# A minibinder against a DUF3757 domain-containing protein

The surface that the binder came to cover on its target, a DUF3757 domain-containing protein from the Telluria group, consisted mostly of loops, with small contributions from helix and strand. It was chemically mixed, with aliphatic and aromatic side chains lying among glycines and charged residues of both signs.

Target sequence: MKKCRILPALFCLVMIAPLKAAPSRFECPAALPANAIKVDNPFPGWTPYVASPLYLSNAAPADGPPERLGILRGEDVKRTKSSWTHQYSLEGAYPEGKWLRCDYGMLGEVAMAVRLPDDIKACTVKGRKGPHAGENAFEITCQ

Starting sequence of the 91-residue minibinder: MRIYLIKSEDSGVDEDLIIRTIDGEEYRIPPDIDEVIIEVDEDALDEPGPTAIIIEADGEVIEVEVKDREDLYKLLREFRDHGYLIFVERR

A model of the two together, with the target as the first chain:
Amino acid sequence: MKKCRILPALFCLVMIAPLKAAPSRFECPAALPANAIKVDNPFPGWTPYVASPLYLSNAAPADGPPERLGILRGEDVKRTKSSWTHQYSLEGAYPEGKWLRCDYGMLGEVAMAVRLPDDIKACTVKGRKGPHAGENAFEITCQ
Amino acid sequence: MRIYLIKSEDSGVDEDLIIRTIDGEEYRIPPDIDEVIIEVDEDALDEPGPTAIIIEADGEVIEVEVKDREDLYKLLREFRDHGYLIFVERR
Repeated sequence: MKKCRILPALFCLVMIAPLKAAPSRFECPAALPANAIKVDNPFPGWTPYVASPLYLSNAAPADGPPERLGILRGEDVKRTKSSWTHQYSLEGAYPEGKWLRCDYGMLGEVAMAVRLPDDIKACTVKGRKGPHAGENAFEITCQ
Repeated sequence: MRIYLIKSEDSGVDEDLIIRTIDGEEYRIPPDIDEVIIEVDEDALDEPGPTAIIIEADGEVIEVEVKDREDLYKLLREFRDHGYLIFVERR
């Protein structure tokens, strides 16, 4: 019978480095193309037509799926004329999950959302103005 | 729960929003008011019967009655129709 010889207990004490999760990057699609937008037409005899794409206007983490209207406010930590940075805490219970919400159109008329991993504790969202009216671009990192 | 209603810079909506207060009076929110805050007690909102919510606009505090959670969502959609974006602060 082989007895496993355990190295001195010093091995267990040596490697107490702070464990820091690597940041994860997330992306919102930059636009909803016009041909991806469908009108479920409630008006007999009328013909729907979508002429223009909707451009990404806002990105933030949210409490629950998009119908909960739970997009988080975040803390404004930096602002210039054409860029800004918001910091979000995602600590606490999220019984319907943590989500990334991407808003499209100047008033966020359409949203796309995806569930974030449940172990995300914070997000940083860096926004900058884009080339179209109401369009913005975002860098999203969470940890 | 606190709900922030932030007027979009790009909205172009130039109409007053009319809110009926709990006293039955009309309160007018002009289109140049760029931030409105709603305070909601979610536990009270989920109980049977109407509840009062607090709206702060332009330094004034008004009280509005909502019948239920769906009635609150109707009010929020009305703000959205007037160019406000909706953000939630968990408390």

Structures and outcomes alike were computed, so every verdict rests on a prediction and none on an experiment. Each candidate carried one mutation in the binder and was compared with the incumbent, the best design up to that point.

1. Ile86Met exchanged a branched side chain in the binder's seventh strand for a longer, flexible one. The starting design had no reliable placement on the target, so the partners of Ile86 were unknown. The candidate was predicted to bind more weakly and was dropped. It could not be placed reliably either, which left no contacts to explain the result.

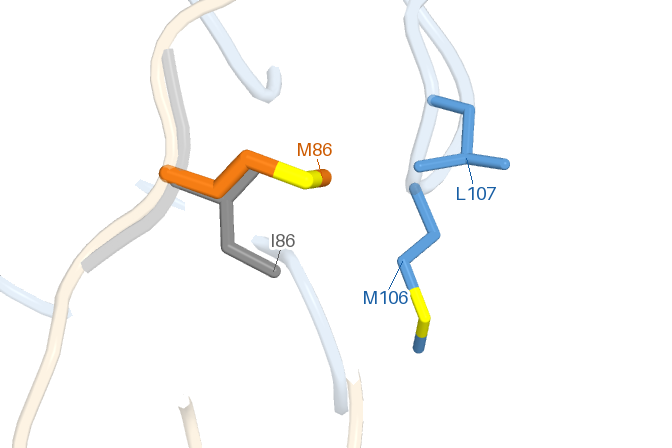
Ile86Met with target Met106 and Leu107, the old binder laid onto the new pose; in the close-ups, the old side chain is gray, the new one orange and target residues blue. These views use one predicted model apiece and draw its polar contacts as dashes; the text counts only contacts that most of the models share.

2. Arg90Glu reversed the charge of a loop residue near the binder's C-terminus, whose contacts in the starting design were likewise undefined. Predicted affinity fell, and arginine stayed. With neither design settled on the target, the loss could not be traced to a particular pair of charges.

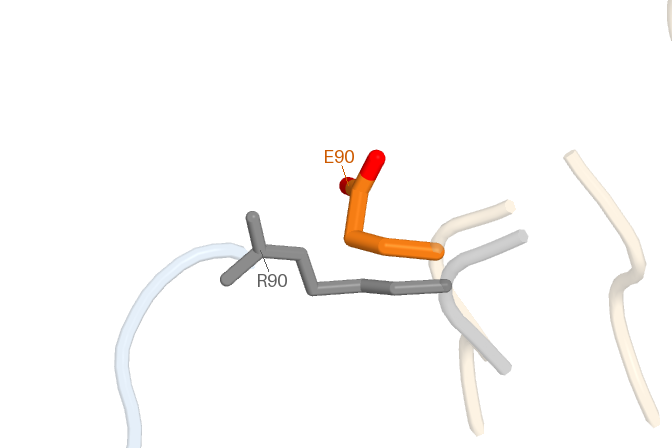
Arg90Glu, with the old binder laid onto the new pose and no target residue near enough to draw.

3. Ser8Asp put a carboxylate on a binder loop, in place of a small hydroxyl with no assignable partner. The modelled interaction got weaker, and the starting design remained the incumbent. The binding geometry was still uncertain, so the cause was too.

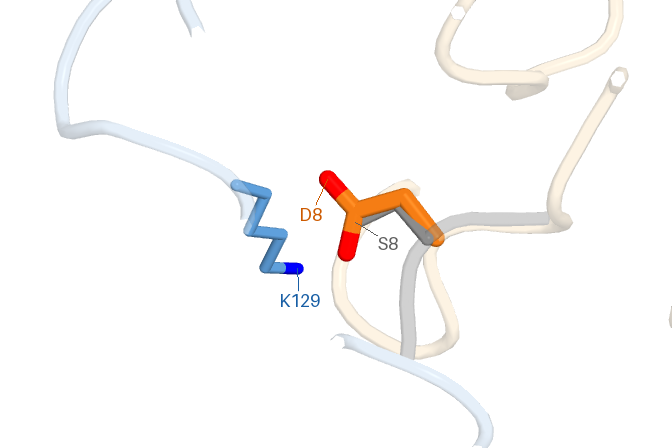
Ser8Asp and target Lys129, with the old binder superposed on the new pose.

4. Ile86Val shortened the seventh-strand isoleucine, still without defined contacts, by one carbon. This candidate was expected to be a stronger binder and became the incumbent. It took up a well-defined position, with Val86 grazing target Leu69 and Ile71. Valine keeps the branching that suits a strand, and its smaller bulk may have let the strand settle against these hydrophobic residues.

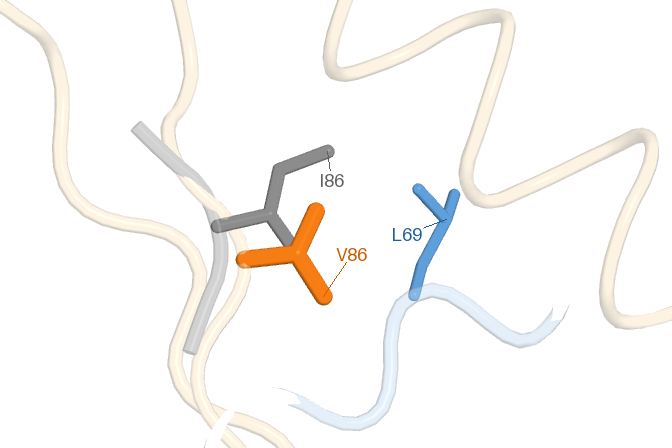
Ile86Val beside target Leu69.

5. Arg90Leu replaced the binder's loop arginine with a hydrocarbon side chain. In the new incumbent, Arg90 lay against target Asp63 and Tyr94, forming a salt bridge with the former and hydrogen bonds to the latter and to the backbone of target Ala93. Predicted affinity fell sharply, and the mutation was rejected. The binder no longer had a dependable placement, probably because leucine could supply neither the charge nor the hydrogen bonds.

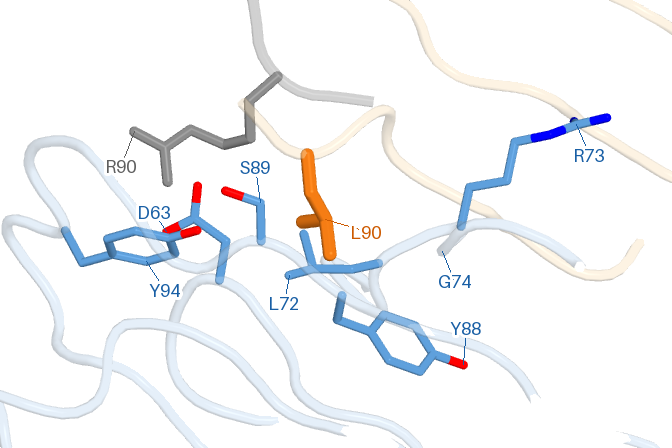
Arg90Leu laid onto the incumbent's pose, among target residues including Asp63, Leu72 and Tyr94.

6. Phe87Tyr added a hydroxyl to a ring on the binder's seventh strand that rested on target Ile71 and Arg73. The modelled interaction was essentially unchanged, and phenylalanine was retained. Tyrosine met the same residues, which suggested that the shared ring made the contact and the hydroxyl added little.

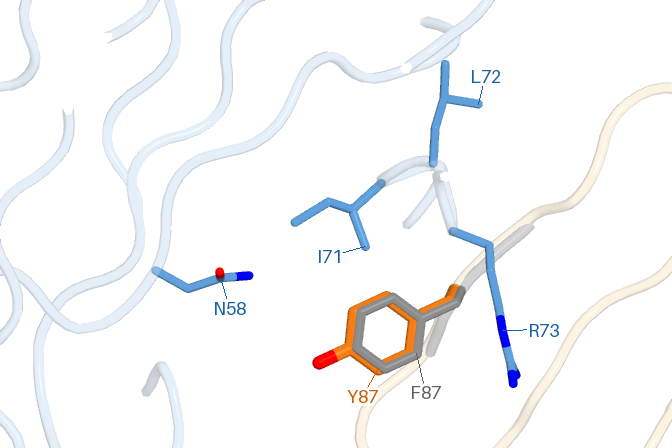
Phe87Tyr with target Asn58, Ile71, Leu72 and Arg73.

7. Arg77Asp placed a short acid in the binder's second helix, where arginine had made slight contact with target Glu67 and Leu69. The candidate was predicted to bind far more weakly and was discarded. No trustworthy arrangement of the complex remained. A negative charge near target Glu67 may have turned attraction into repulsion, and aspartate is also less favorable in a helix.

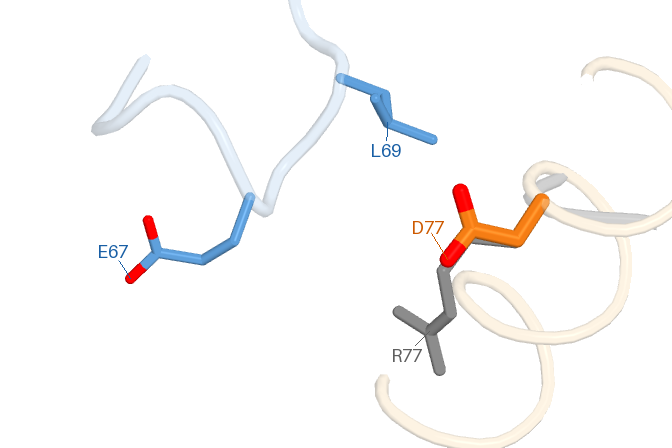
Arg77Asp superposed on the incumbent's pose, with target Glu67 and Leu69.

8. Arg90Ile set a branched, nonpolar residue at the loop position that engaged target Asp63, Ala93 and Tyr94. The modelled interaction got much weaker, so the incumbent stood. As with leucine, the binder's position became uncertain, and loss of the arginine's polar bonds was again the likely cause.

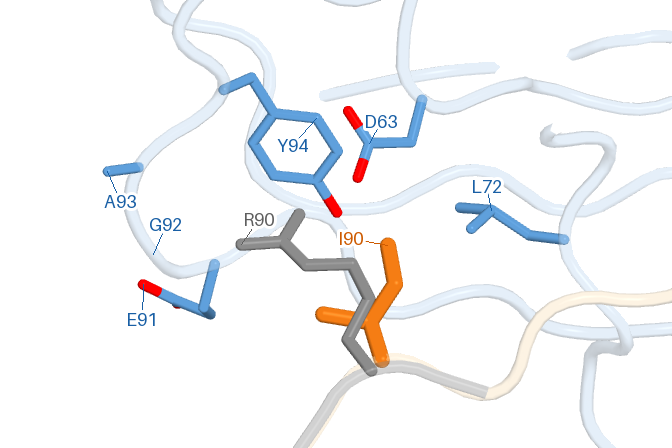
Arg90Ile laid onto the incumbent's pose, with target residues including Asp63, Ala93 and Tyr94.

9. Leu76Pro introduced proline into the binder's second helix, at a leucine that only brushed target Leu69. Predicted affinity held about level, and the mutation was not adopted. Proline kept that light contact, while neighboring binder Arg77 gained a hydrogen bond to the backbone of target Glu67 and approached the positive charge of target Arg68. These effects, together with proline's usual cost to a helix, may have cancelled out.

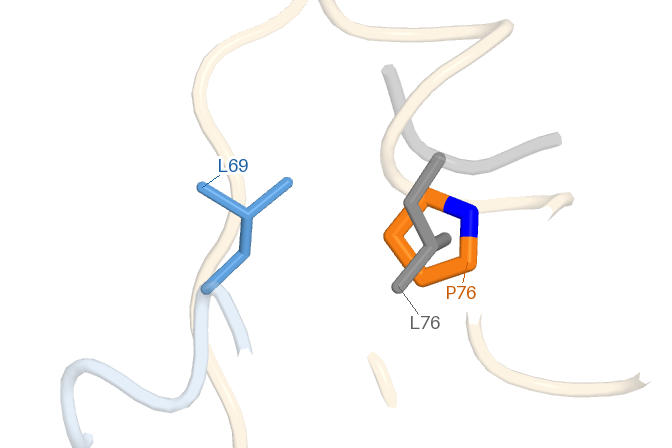
Leu76Pro next to target Leu69.

10. Arg90Phe offered an aromatic ring in place of the arginine that paired with target Asp63 and hydrogen-bonded to target Ala93 and Tyr94. The result was expected to be a much weaker binder and was set aside. It had no well-defined binding mode. Even a large, flat side chain, able in principle to stack with tyrosine, seemed unable to stand in for the charged guanidinium group.

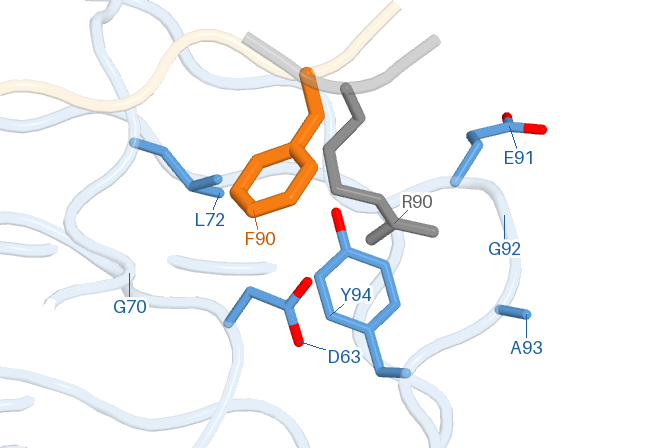
Arg90Phe amid target residues including Asp63, Leu72, Ala93 and Tyr94.

11. Val86Leu enlarged the strand residue that lightly met target Leu69 and Ile71, moving its branch point farther from the backbone. Predicted affinity dropped steeply, and valine was kept. The candidate could not be positioned with any certainty. Isoleucine, methionine and leucine had now all behaved this way, which pointed to limited room at position 86.

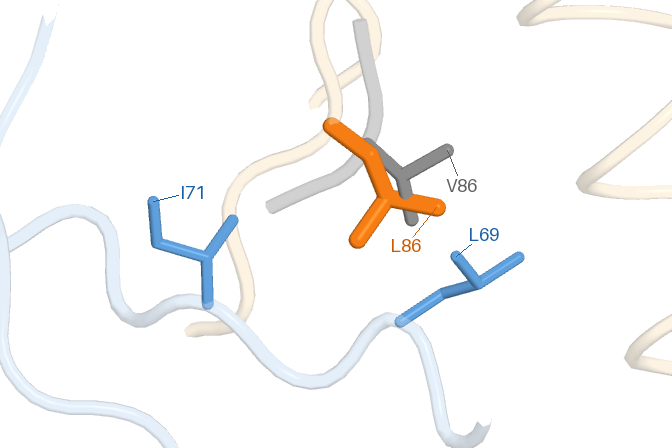
Val86Leu with target Leu69 and Ile71.

12. Ser8Ala removed the hydroxyl from a binder loop residue in marginal contact with target Leu107. The candidate was predicted to bind about as tightly as the incumbent, which stayed in place. Alanine made the same marginal contact, so the hydroxyl appeared to contribute little.

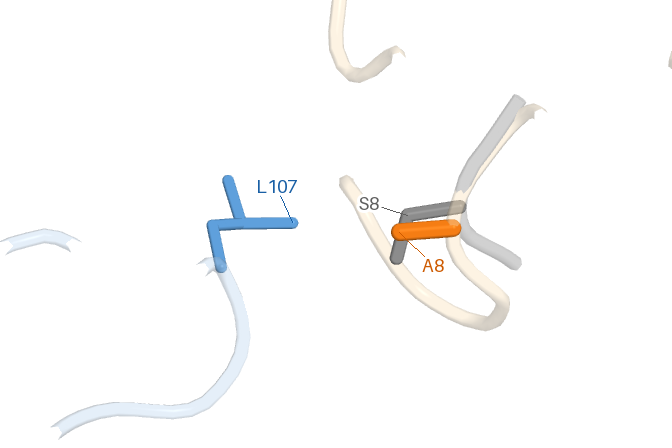
Ser8Ala near target Leu107.

13. Ser11Ile installed a larger hydrophobic side chain at another binder loop serine that just reached target Leu107. The modelled interaction got weaker, and serine was retained. Isoleucine actually made fuller contact with that leucine, so the contacts did not explain the loss. One possibility was that its branched side chain disturbed the shape of the loop.

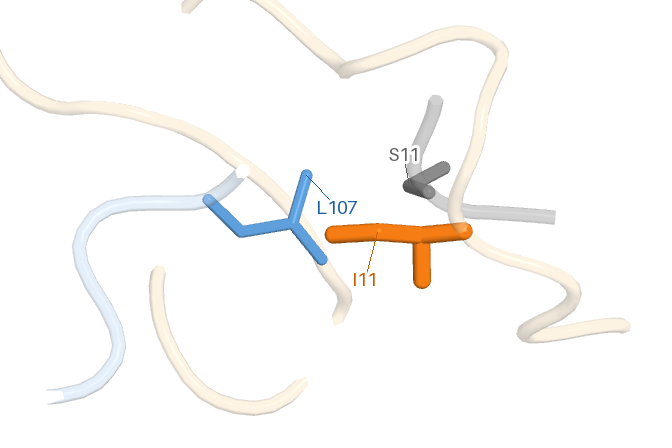
Ser11Ile alongside target Leu107.

14. Phe87Glu exchanged the seventh-strand ring lying on target Ile71 and Arg73 for an acid. Predicted affinity rose, and the mutation joined Ile86Val in the incumbent. Glu87 gave up the contact with target Ile71 but stayed against target Arg73 and formed a salt bridge with it. That pairing apparently outweighed both the lost hydrophobic contact and a new approach of like charges, between binder Glu42 and target Asp63.

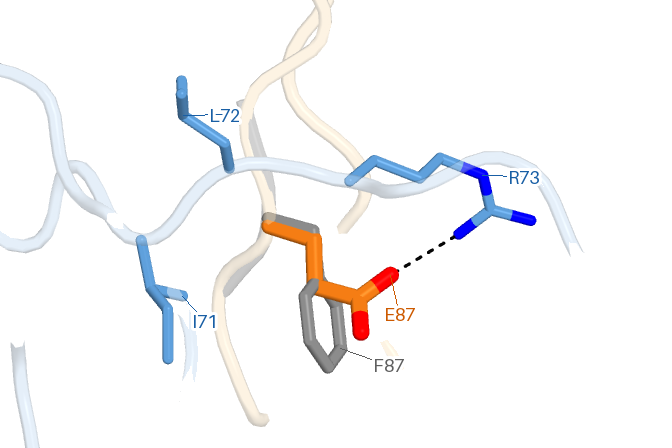
Phe87Glu with target Ile71, Leu72 and Arg73.

15. Glu87Val substituted a small, strand-favoring hydrocarbon for the glutamate paired with target Arg73. This candidate was predicted to bind more weakly and went no further. Valine still touched the arginine but could form no salt bridge. Taken with phenylalanine and tyrosine, it suggested that the advantage of glutamate lay in its charge.

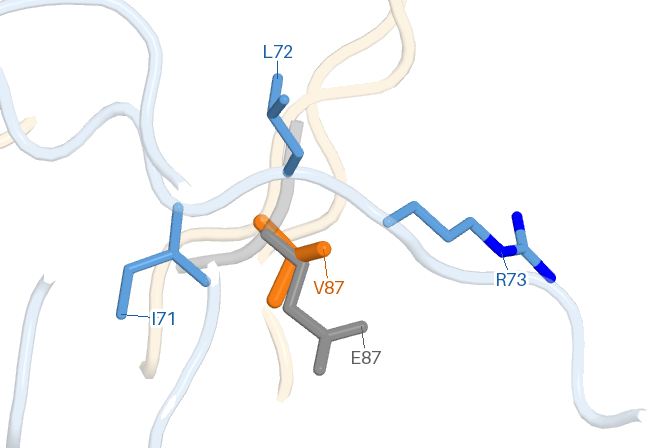
Glu87Val shown with target Ile71, Leu72 and Arg73.

16. Lys74Glu reversed a charge in the binder's second helix, at a residue with no persistent partner on the target. Predicted affinity scarcely moved, and lysine remained. Glutamate found no lasting partner either, presumably because this position lay outside the working interface.

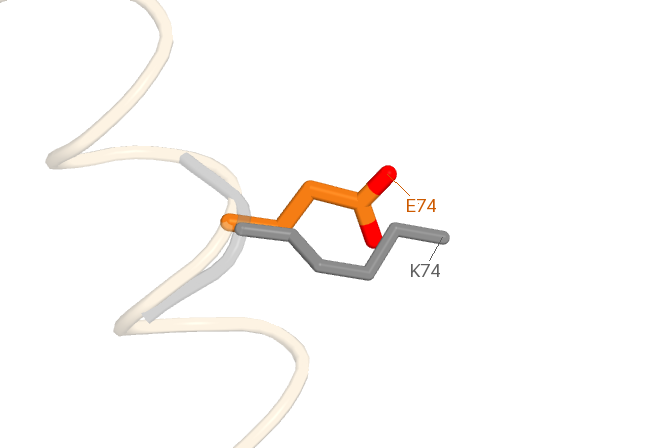
Lys74Glu, with no target residue close enough to be shown.

17. Leu76Arg brought a long, positive side chain to the second-helix position where leucine skimmed target Arg68 and Leu69. The modelled interaction got much stronger, and the candidate became the incumbent. Arg76 hydrogen-bonded to the backbone of target Arg68 and lay along target Leu69. Binder Arg80 also came to rest on that leucine and was no longer close to target Arg101. Elsewhere, binder Glu42 lost its proximity to target Asp63, and binder Arg90 its packing against target Tyr94. The gain plausibly came from arginine's ability to cover a hydrophobic residue with its stem while bonding to backbone with its tip, perhaps helped by reduced repulsion.

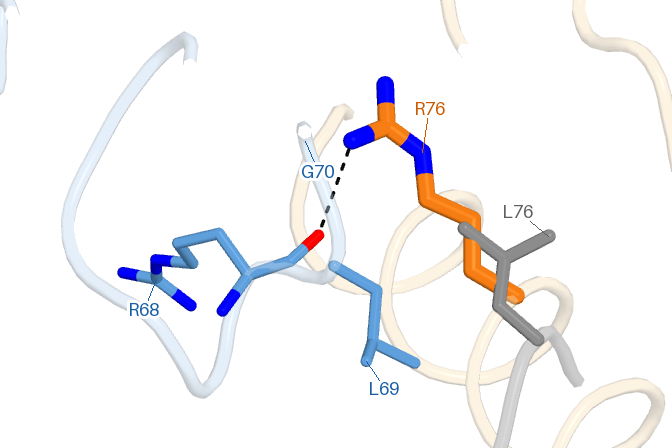
Leu76Arg with target Arg68, Leu69 and Gly70.

18. Thr21Phe put an aromatic ring on the binder's second strand, where threonine had no consistent contact with the target. The candidate was expected to be neither a stronger nor a weaker binder and was not carried forward. The ring did not engage the target either. Binder Glu42 returned to the vicinity of target Asp63, which hinted that this like-charge pair cost little.

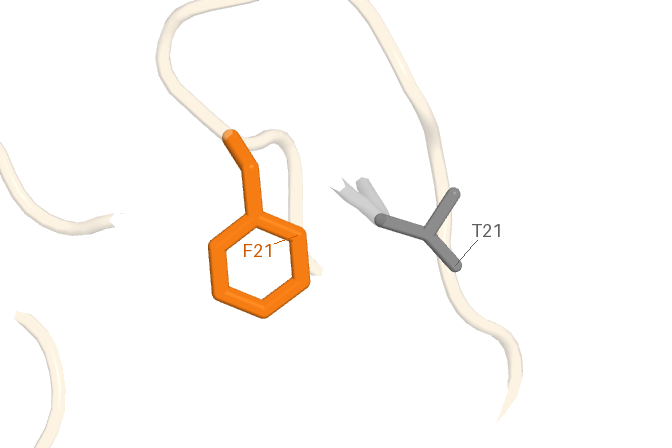
Thr21Phe, with the old binder superposed on the new pose and no target residue within drawing range.

19. Asp81Glu lengthened by one methylene an acid in the binder's second helix that had no regular contact with the target. The modelled interaction stayed much the same, and aspartate was kept. The longer side chain gained no stable contact and carried the same charge, which probably explained the indifference.

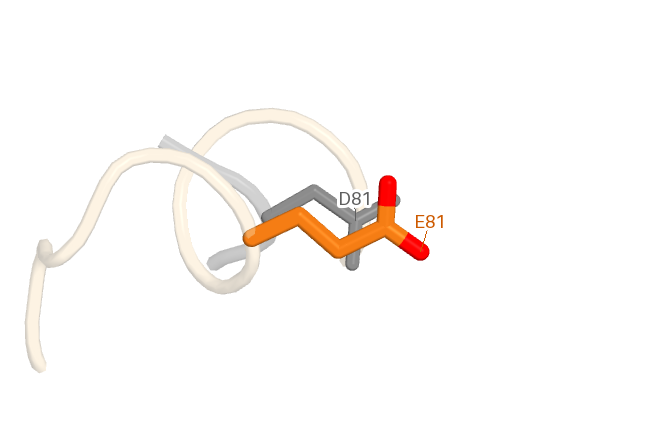
Asp81Glu, with no target residue near enough to appear.

The best design overall was candidate 17, which carried Leu76Arg+Ile86Val+Phe87Glu. It was predicted to bind far more tightly than the starting design, and its interface was modelled with confidence.

Final sequence: MRIYLIKSEDSGVDEDLIIRTIDGEEYRIPPDIDEVIIEVDEDALDEPGPTAIIIEADGEVIEVEVKDREDLYKLRREFRDHGYLVEVERR

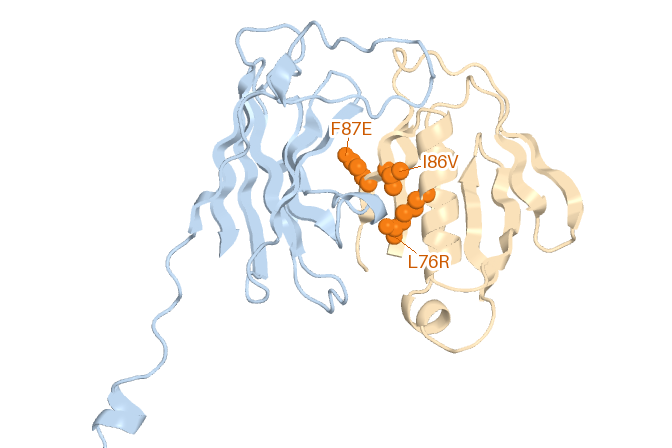
The whole final complex, with the target pale blue, the binder pale orange and the side chains from Leu76Arg+Ile86Val+Phe87Glu as orange spheres.

In the final model, the binder's second helix covered target Arg68 and Leu69. Binder Glu70 formed a salt bridge with that arginine and binder Tyr73 leaned on it, while binder Arg76, Arg77 and Arg80 gathered around the leucine. Arg80 also hydrogen-bonded to the backbone of target Leu107 and Gly108. In the seventh strand, binder Val88 lay against target Gly70 and made main-chain hydrogen bonds with the backbone of target Ile71 and Arg73, and from the first strand binder Tyr4 reached target Arg73. Binder positions 4, 70, 73, 80 and 88 were never mutated, so their importance could only be inferred from the structure.

The predictions favored a binder that answered the target's charges and exposed backbone with long polar side chains. They favored arginine at binder position 90, paired with target Asp63 and bonded to the backbone of target Ala93; glutamate at 87, opposite target Arg73; and arginine at 76, reaching the backbone of target Arg68. Beside target Leu69, they preferred arginine to aspartate at binder position 77, and compact valine to every larger residue tried at 86. They disfavored acids at binder positions 77 and 90, hydrophobic replacements for either salt-bridging residue at 87 or 90, and isoleucine at 11, despite its added contact. Mutations at binder positions 21, 74 and 81, which did not engage the target, offered no predicted gain.